Editing a minibinder against the UPF0102 protein LBMAG22_07130

The target, LBMAG22_07130 from Bacteroidota (possibly one domain of the protein): MTKHIEIGIKGEDLAAEWLQKKGYKITHRNWRHRHFEIDIIARRGATLHFIEVKTRTSQLYGGPELSVNWKKMLRLKRAAVHYLHVHPGHSWIQFDIVAITLKNKQPPLIELFMDI

The starting design, a 72-residue minibinder: MIRLRIRTNDDDDDDEAVFYIDPSKMSVQELVRLYYRISDEHIGNGGGDDDDIEYGLTLLFFEAYRLMRRAR

This is the structural model for those sequences.
């Protein structure tokens, strides 16, 4: 088994595929503007979702990596304001996290944490 | 009508910028415009203050947004 720099890329691809199966329409991936970055931007119904993807290889090692990281979440929210400036016309927005745990020889665990 | 106060971190005065927001009459785009108007008026090309002010503006933006959601 080889260790690859691909863990982050694989996690984001898995998140995108999983979201599409849940009815999300992905509008951007790895959106960059100036120094801002957003992993996935997607619509579902009337709501535009700004989505952070977190990928890990062990749930035991990470502890509650989904514990509130207010600095990182505020950075996402700051980036979203700039996205809305560049792409006007959205009435409802939401911030979500997709957490992906990659497991050896098992299907990945994918968890959605909504409205954070 | 909601009053939002932003503490300005200017040189010599303890000034506050005060904004009145009516969540039932505003859109997300109007909040974005307000965000950038305040940012342009209070964030010059000065160094470290810009991140602190944008941090505060972002918190105010999303508090106003939360109140907009509840009003509708």
């Amino acid at each position: 088994m080889t260790k690859h720099i691909e863990i982050g890329i694989k996690g984001e691809d898995l998140a995108a595929e999983w979201l599409q199966k849940k009815g999300y329409k992905i509008t951007h991936r790895n959106w960059r503007h100036r120094h801002f970055e957003i992993d996935i931007i997607a619509r579902r119904g009337a709501t535009l979702h700004f989505i952070e993807v977190k990928t890990r290889t062990s749930q035991l090692y990470g502890g509650p990596e989904l514990s509130v990281n207010w600095k990182k979440m505020l950075r996402l929210k700051r980036a979203a304001v700039h996205y809305l400036h560049v792409h006007p016309g959205h009435s409802w927005i939401q911030f979500d996290i997709v957490a992906i745990t990659l497991k050896n020889k098992q299907p990945p665990l994918i968890e959605l944490f909504m409205d954070i | 009508m909601i009053r939002l106060r932003i503490r300005t971190n200017d040189d010599d005065d303890d000034d506050e910028a005060v904004f009145y927001i009516d969540p039932s009459k505003m859109s997300v785009q109007e909040l974005v415009r307000l965000y950038y108007r305040i940012s342009d008026e209070h964030i010059g090309n000065g160094g470290g203050d810009d991140d602190d002010i944008e941090y505060g503006l972002t918190l105010l933006f999303f508090e106003a947004y939360r109140l907009m959601r509840r009003a509708r």

The site ran along a target helix bearing Leu74, Lys77, Arg78, Val81, His82 and His85, then through a loop to the strand carrying Trp92, Ile93 and Phe95, with Asp115 nearby. The binder's first helix met Val81, the histidines and the loop, while its second reached from Leu74 to Trp92. Below, residues numbered above 72 are the target's, and lower numbers are the binder's unless marked otherwise.

All structures and effects on binding were computed rather than measured. Each step edited the parent, meaning the best design so far, and was compared with it.

Step 1. Against the parent, L59K with Y65S was predicted to be equivalent. Lys59 gave up the leucine's contact with Leu74. Ser65 still touched Ile93, but lacked the tyrosine's contact with Trp92 and its hydrogen bond to the Ile93 backbone. Meanwhile Arg66 formed a salt bridge with Asp115, and Val28 and Phe61 reached Leu84, which may have offset the losses. The parent was kept.

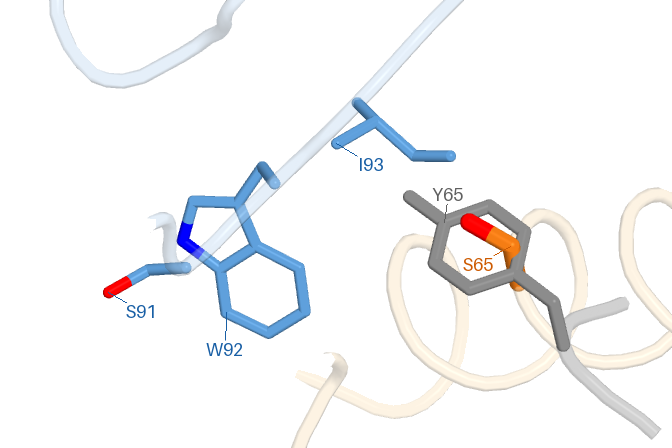
Y65S beside target Ser91, Trp92 and Ile93, with the old side chain in gray, the new one in orange and the target's residues in blue. Only one of the repeated predictions is pictured each time, with dashes for its possible hydrogen bonds; some don't hold up in repeat predictions, and the text doesn't count them.

Step 2. With D13N and R69K, predicted binding was on par with the parent, which stayed. Loop position 13 had no lasting contact in either form. Lys69 lay against Trp92 as the arginine had, but lost the salt bridge to Asp115, while Met68 joined it on the tryptophan. That bridge therefore looked dispensable, at least here.

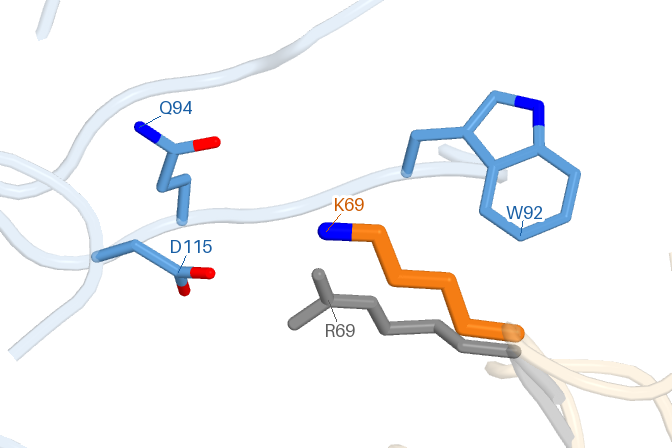
R69K with target Trp92, Gln94 and Asp115.

Step 3. The computed outcome of D49S, Y55D and F61I was a complex of about unchanged stability, and none was adopted. Position 49 stayed off the interface. Tyr55 had touched target Trp70 and Leu74; Asp55 kept Leu74 and paired with Arg78. Ile61 only grazed Val81, where the phenylalanine had sat firmly. The new charge pair, with added contacts from Val28 and Met68, may have made up for the missing rings.

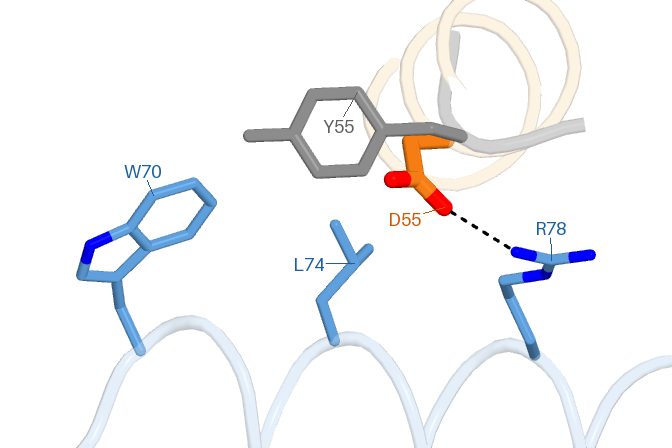
Y55D with target Trp70, Leu74 and Arg78.

Step 4. The Q29S, V32I and Y36Q edits seemed, in the prediction, to hurt badly. In the parent, Gln29 rested on Pro88, Val32 on His85, and Tyr36 on both histidines, with a hydrogen bond to His82. The variant could not be placed reliably on the target, so there were no new contacts to read. Disturbing this whole face of the first helix was probably too much, and the parent remained.

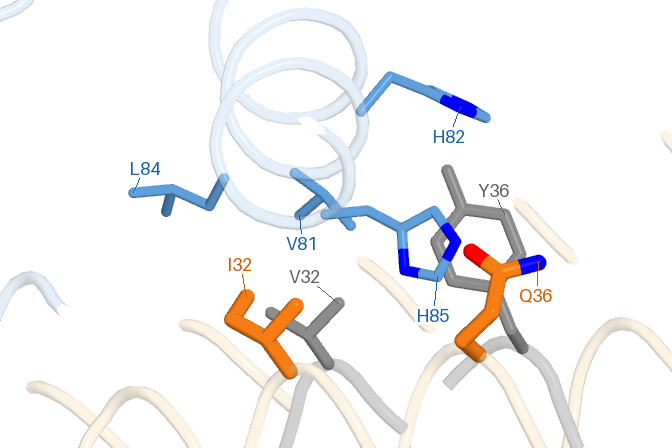
V32I and Y36Q with target Val81, His82, Leu84 and His85.

Step 5. A17L and Y36F were predicted to make a tighter binder than the parent. Strand position 17 had no steady contact before or after. Phe36 gave up the hydrogen bond to His82 but kept its ring against both histidines and also reached Val81, while Glu54 took over hydrogen bonding to His82. A fully nonpolar ring may suit this patch better, though Leu17 could have helped through the fold. Both edits were carried forward.

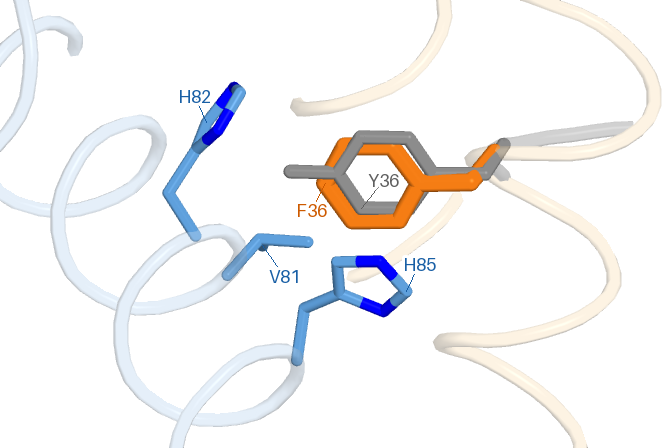
Y36F with target Val81, His82 and His85.

Step 6. Set against the new parent, F36G with E54D was predicted to be far worse and was discarded. Glycine left Val81, His82 and His85 without the ring that had covered them, and it is also a poor helix former. Asp54, a methylene shorter than glutamate, held the Arg78 salt bridge but no longer bonded to His82. Both edits thus withdrew from the same histidine.

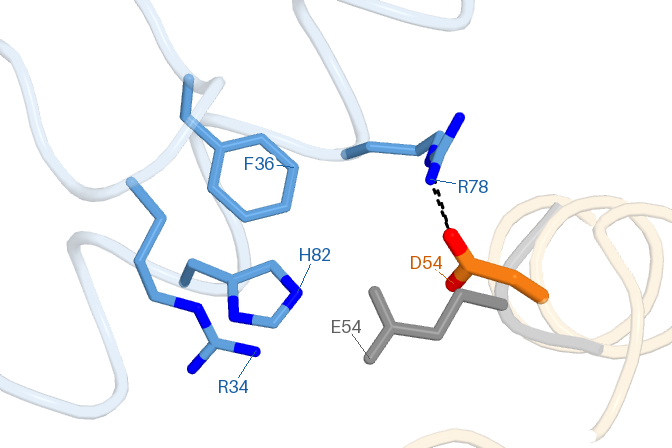
E54D with the target's Arg34, Phe36, Arg78 and His82.

Step 7. With Y35F, E54L and Y65W, the binder was expected to be looser than the parent, which was retained. Phe35 still met Val81, and Trp65 reproduced the tyrosine's contacts with Trp92 and Ile93, including the backbone hydrogen bond. Leu54 lay along Arg78 but could form neither the salt bridge nor the bond to His82. Losing that carboxylate was the most visible explanation, though it was not tested alone.

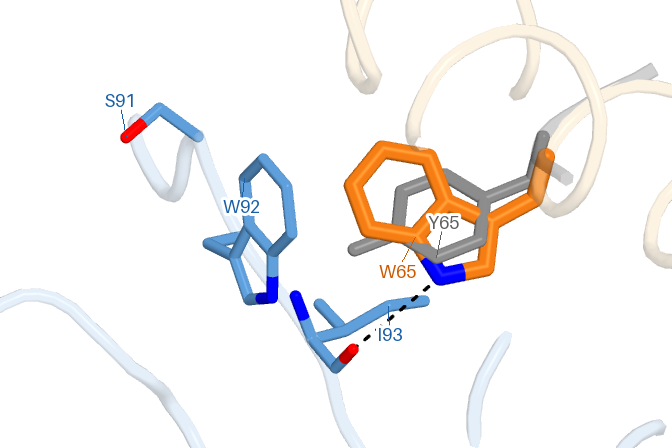
Y65W with target Ser91, Trp92 and Ile93.

Step 8. The computed outcome of V32A, F36L and Y65R was a greatly destabilized complex, so the parent stood. Val32 had been touching Leu84 and His85, Phe36 had covered Val81 and the histidines, and Tyr65 had lain on the strand. No trustworthy binding arrangement emerged for the variant. As in step 4, positions 32 and 36 had changed together, hinting that this pair helped seat the first helix.

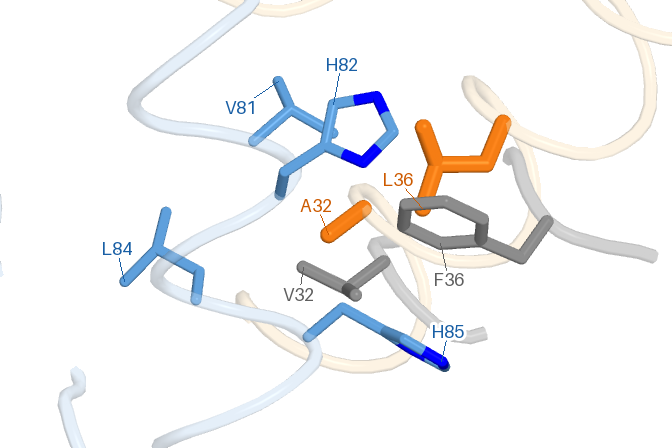
F36L and V32A with target Val81, His82, Leu84 and His85.

Step 9. The F36L and D51F edits appeared to hurt predicted binding and were dropped. Leu36 kept only His85, although Val32 now reached Val81. Asp51 had formed a salt bridge with Arg78 in the parent, whereas Phe51 found no steady partner, and Glu54 lost its bond to His82. Either the smaller side chain at 36 or the missing charge could have been responsible.

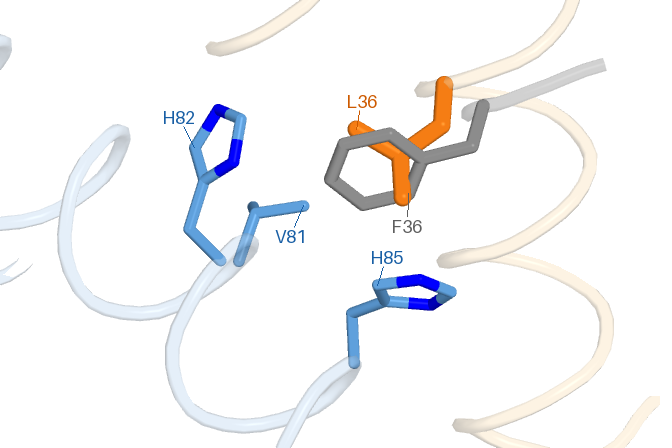
F36L with target Val81, His82 and His85.

Step 10. Relative to the parent, D52V and L59I gave a tighter binder in the prediction. Position 52 made no steady contact either way, Ile59 met Leu74 as the leucine had, and Tyr55 gained a contact with Arg75. The contacts explained little here; a subtly different seating of the second helix was one possibility. This design became the parent.

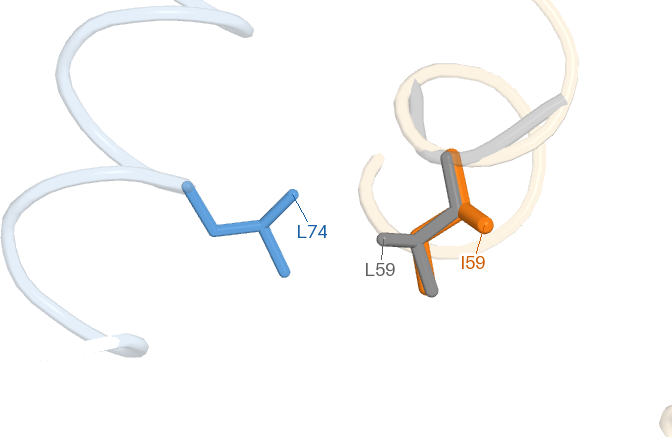
L59I with target Leu74.

Step 11. Against that parent, R33K with Y55D was predicted to be worse and was not kept. Position 33 did not engage the target. Tyr55 had spanned Leu74, Arg75 and Arg78; Asp55 kept Leu74 and made a salt bridge with Arg78. However, Asp51 lost its own bridge to that arginine and Glu54 its bond to His82, so the new carboxylate may have displaced existing interactions.

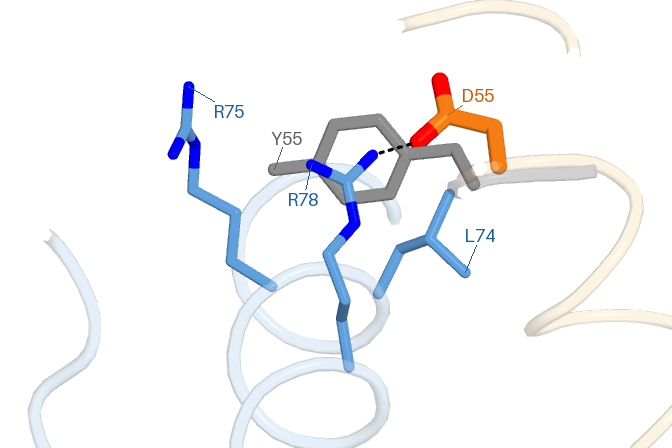
Y55D with target Leu74, Arg75 and Arg78.

Step 12. With V28A, I59A and R69K, modelled binding was far looser, and the parent stayed. Val28 had only brushed Leu84, His90 and Ser91; Ala28 settled against Ser91. Ala59 scarcely reached Leu74, while Lys69 preserved both the Trp92 contact and the Asp115 bridge. Trimming nonpolar side chains in both helices was a plausible cause, but step 1 had lost the contact from 59 to Leu74 without a net cost, so that loss alone was a weak explanation.

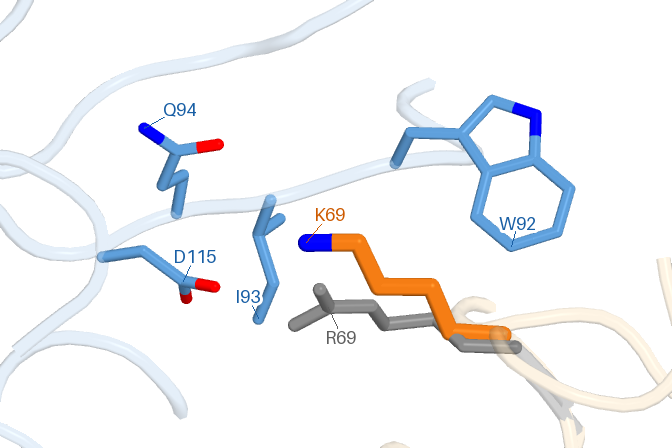
R69K with target Trp92, Ile93, Gln94 and Asp115.

Step 13. The computed outcome of V28L, D50E and M68I was a more stable complex. The longer Leu28 nestled against Leu84, Ser91 and Ile93, where valine had made only glancing contacts. Ile68 sat on Trp92, which the methionine had hardly reached. Glu50 kept the aspartate's salt bridge with target Arg34. Fuller nonpolar packing around the strand was the likeliest reason, and all three edits passed into the parent together.

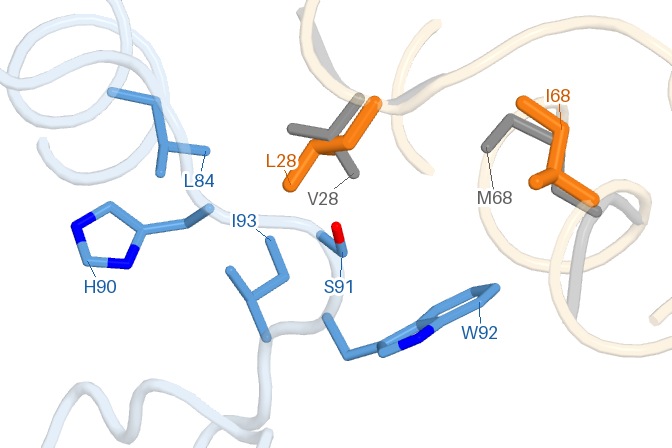
V28L and M68I with target Leu84, His90, Ser91, Trp92 and Ile93.

Step 14. The D51G, F61Y and F62Y edits seemed to hurt predicted binding severely and were rejected. Gly51 lost the Arg78 bridge, and Ile68 came off Trp92. Tyr61 stayed on Val81, while Tyr62 kept the phenylalanine's contacts with Lys77, Val81, Ile93 and Phe95 and added a hydrogen bond to the Lys77 backbone. Burying hydroxyls in this largely nonpolar patch may have cost more than the bond returned, and glycine may have weakened the helix.

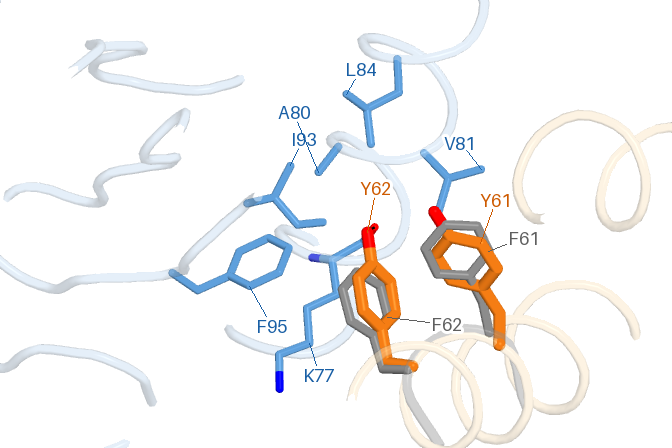
F62Y and F61Y with target Lys77, Ala80, Val81, Leu84, Ile93 and Phe95.

Step 15. I38L, N45Q and Y55D were predicted to make the binder neither tighter nor looser, leaving the parent in place. Positions 38 and 45 were off the interface. Asp55 again kept Leu74 and traded the ring's contacts with Arg75 and Arg78 for a salt bridge to Arg78. Unlike in step 11, the neighboring polar contacts survived, which might account for the difference.

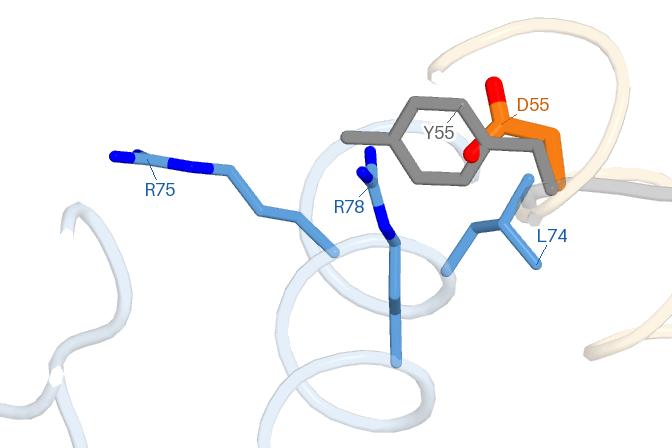
Y55D with target Leu74, Arg75 and Arg78.

Step 16. Compared with the parent, F36I with R69K was predicted to be worse and was set aside. Ile36, like leucine earlier, held His85 but not Val81 or His82. Lys69 stayed on Trp92 without the Asp115 bridge. Glu50 gained a bridge to Arg78, but Tyr55 left Arg75 and Ile68 left Trp92. Since R69K had been tolerated in step 2, suspicion fell mainly on the lost ring.

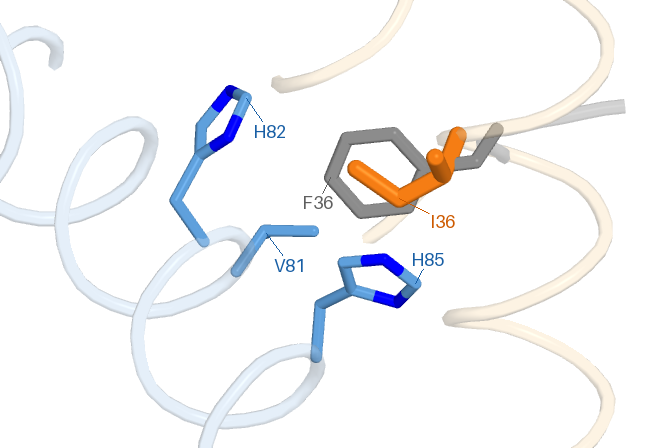
F36I with target Val81, His82 and His85.

Step 17. With Q29E, F36E and Y65F, the binder was expected to be far looser, so the parent held. Glu29 lost the glutamine's hydrogen bond to the Gly89 backbone, plausibly because a carboxylate lacks the amide's donor. Glu36 bonded to His82 and touched His85 but abandoned Val81. Phe65 retained Ile93 without the backbone bond or Trp92. Contacts from Glu50, Tyr55 and Thr58 also lapsed, suggesting a widely disturbed fit.

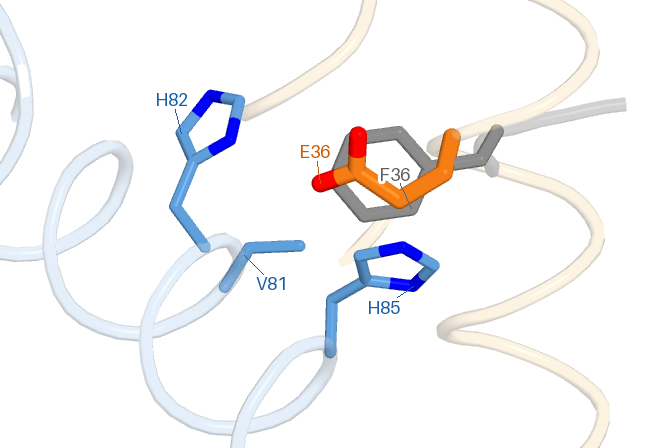
F36E with target Val81, His82 and His85.

Step 18. The computed outcome of R3E, I43L and Y55D was an essentially unchanged complex, and the parent was kept. Positions 3 and 43 had no steady target contact. Asp55 touched only Leu74, this time with no bridge to Arg78. That it still matched the parent suggested that neither the tyrosine's arginine contacts nor a replacement charge pair was essential.

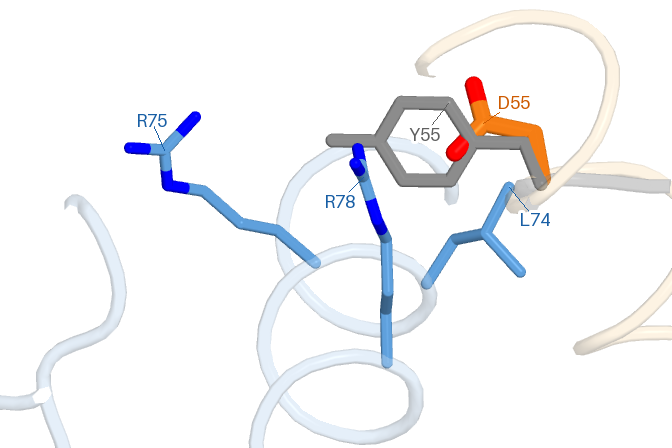
Y55D with target Leu74, Arg75 and Arg78.

The best design was the one from step 13, carrying A17L, V28L, Y36F, D50E, D52V, L59I and M68I. Its interface was confidently modelled, and it was predicted to bind far better than the start.

Its sequence: MIRLRIRTNDDDDDDELVFYIDPSKMSLQELVRLYFRISDEHIGNGGGDEDVIEYGLTILFFEAYRLIRRAR

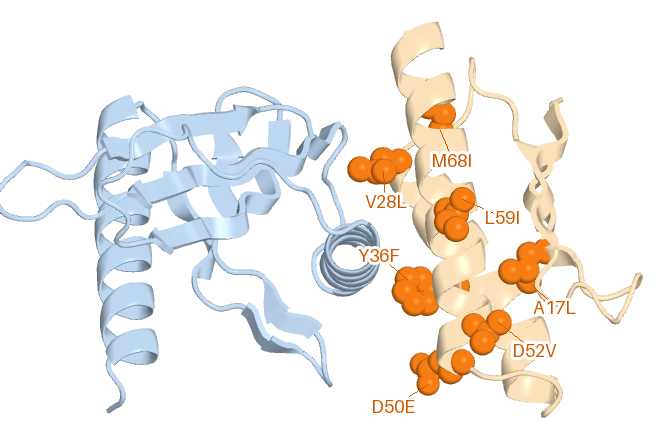
The whole final complex, with the target in pale blue, the binder in pale orange and the side chains that differ from the start as orange spheres.

Because edits always came in groups, the preferences of single positions remained inferences. Overall, the predictions favored a nonpolar center around target Val81, supplied by binder Phe36, Tyr35, Phe61 and Phe62, with Val32 against Leu84 and His85. Position 36 gave the most consistent signal: phenylalanine covered Val81 and both histidines, and every design with glycine, glutamine, glutamate, leucine or isoleucine there fared worse than its parent. Toward the strand, the favored design placed leucine at 28 and isoleucine at 68, with Tyr65 bonding to the Ile93 backbone and Gln29 to that of Gly89. Near Leu74 it used Thr58 and Ile59.

At the basic edge, the predictions favored carboxylates: Glu54, long enough to serve both Arg78 and His82, Asp51 for Arg78, and Glu50 for target Arg34. Positions 55, 65 and 69 were more forgiving, as aspartate, serine and lysine respectively each appeared in a design that matched its parent. The changes to avoid, on these predictions, were losing the ring at 36, removing the acids at 51 or 54, shrinking 28 and 59 together, and adding hydroxyls at 61 and 62. A new hydrogen bond or salt bridge was not in itself enough to improve a design.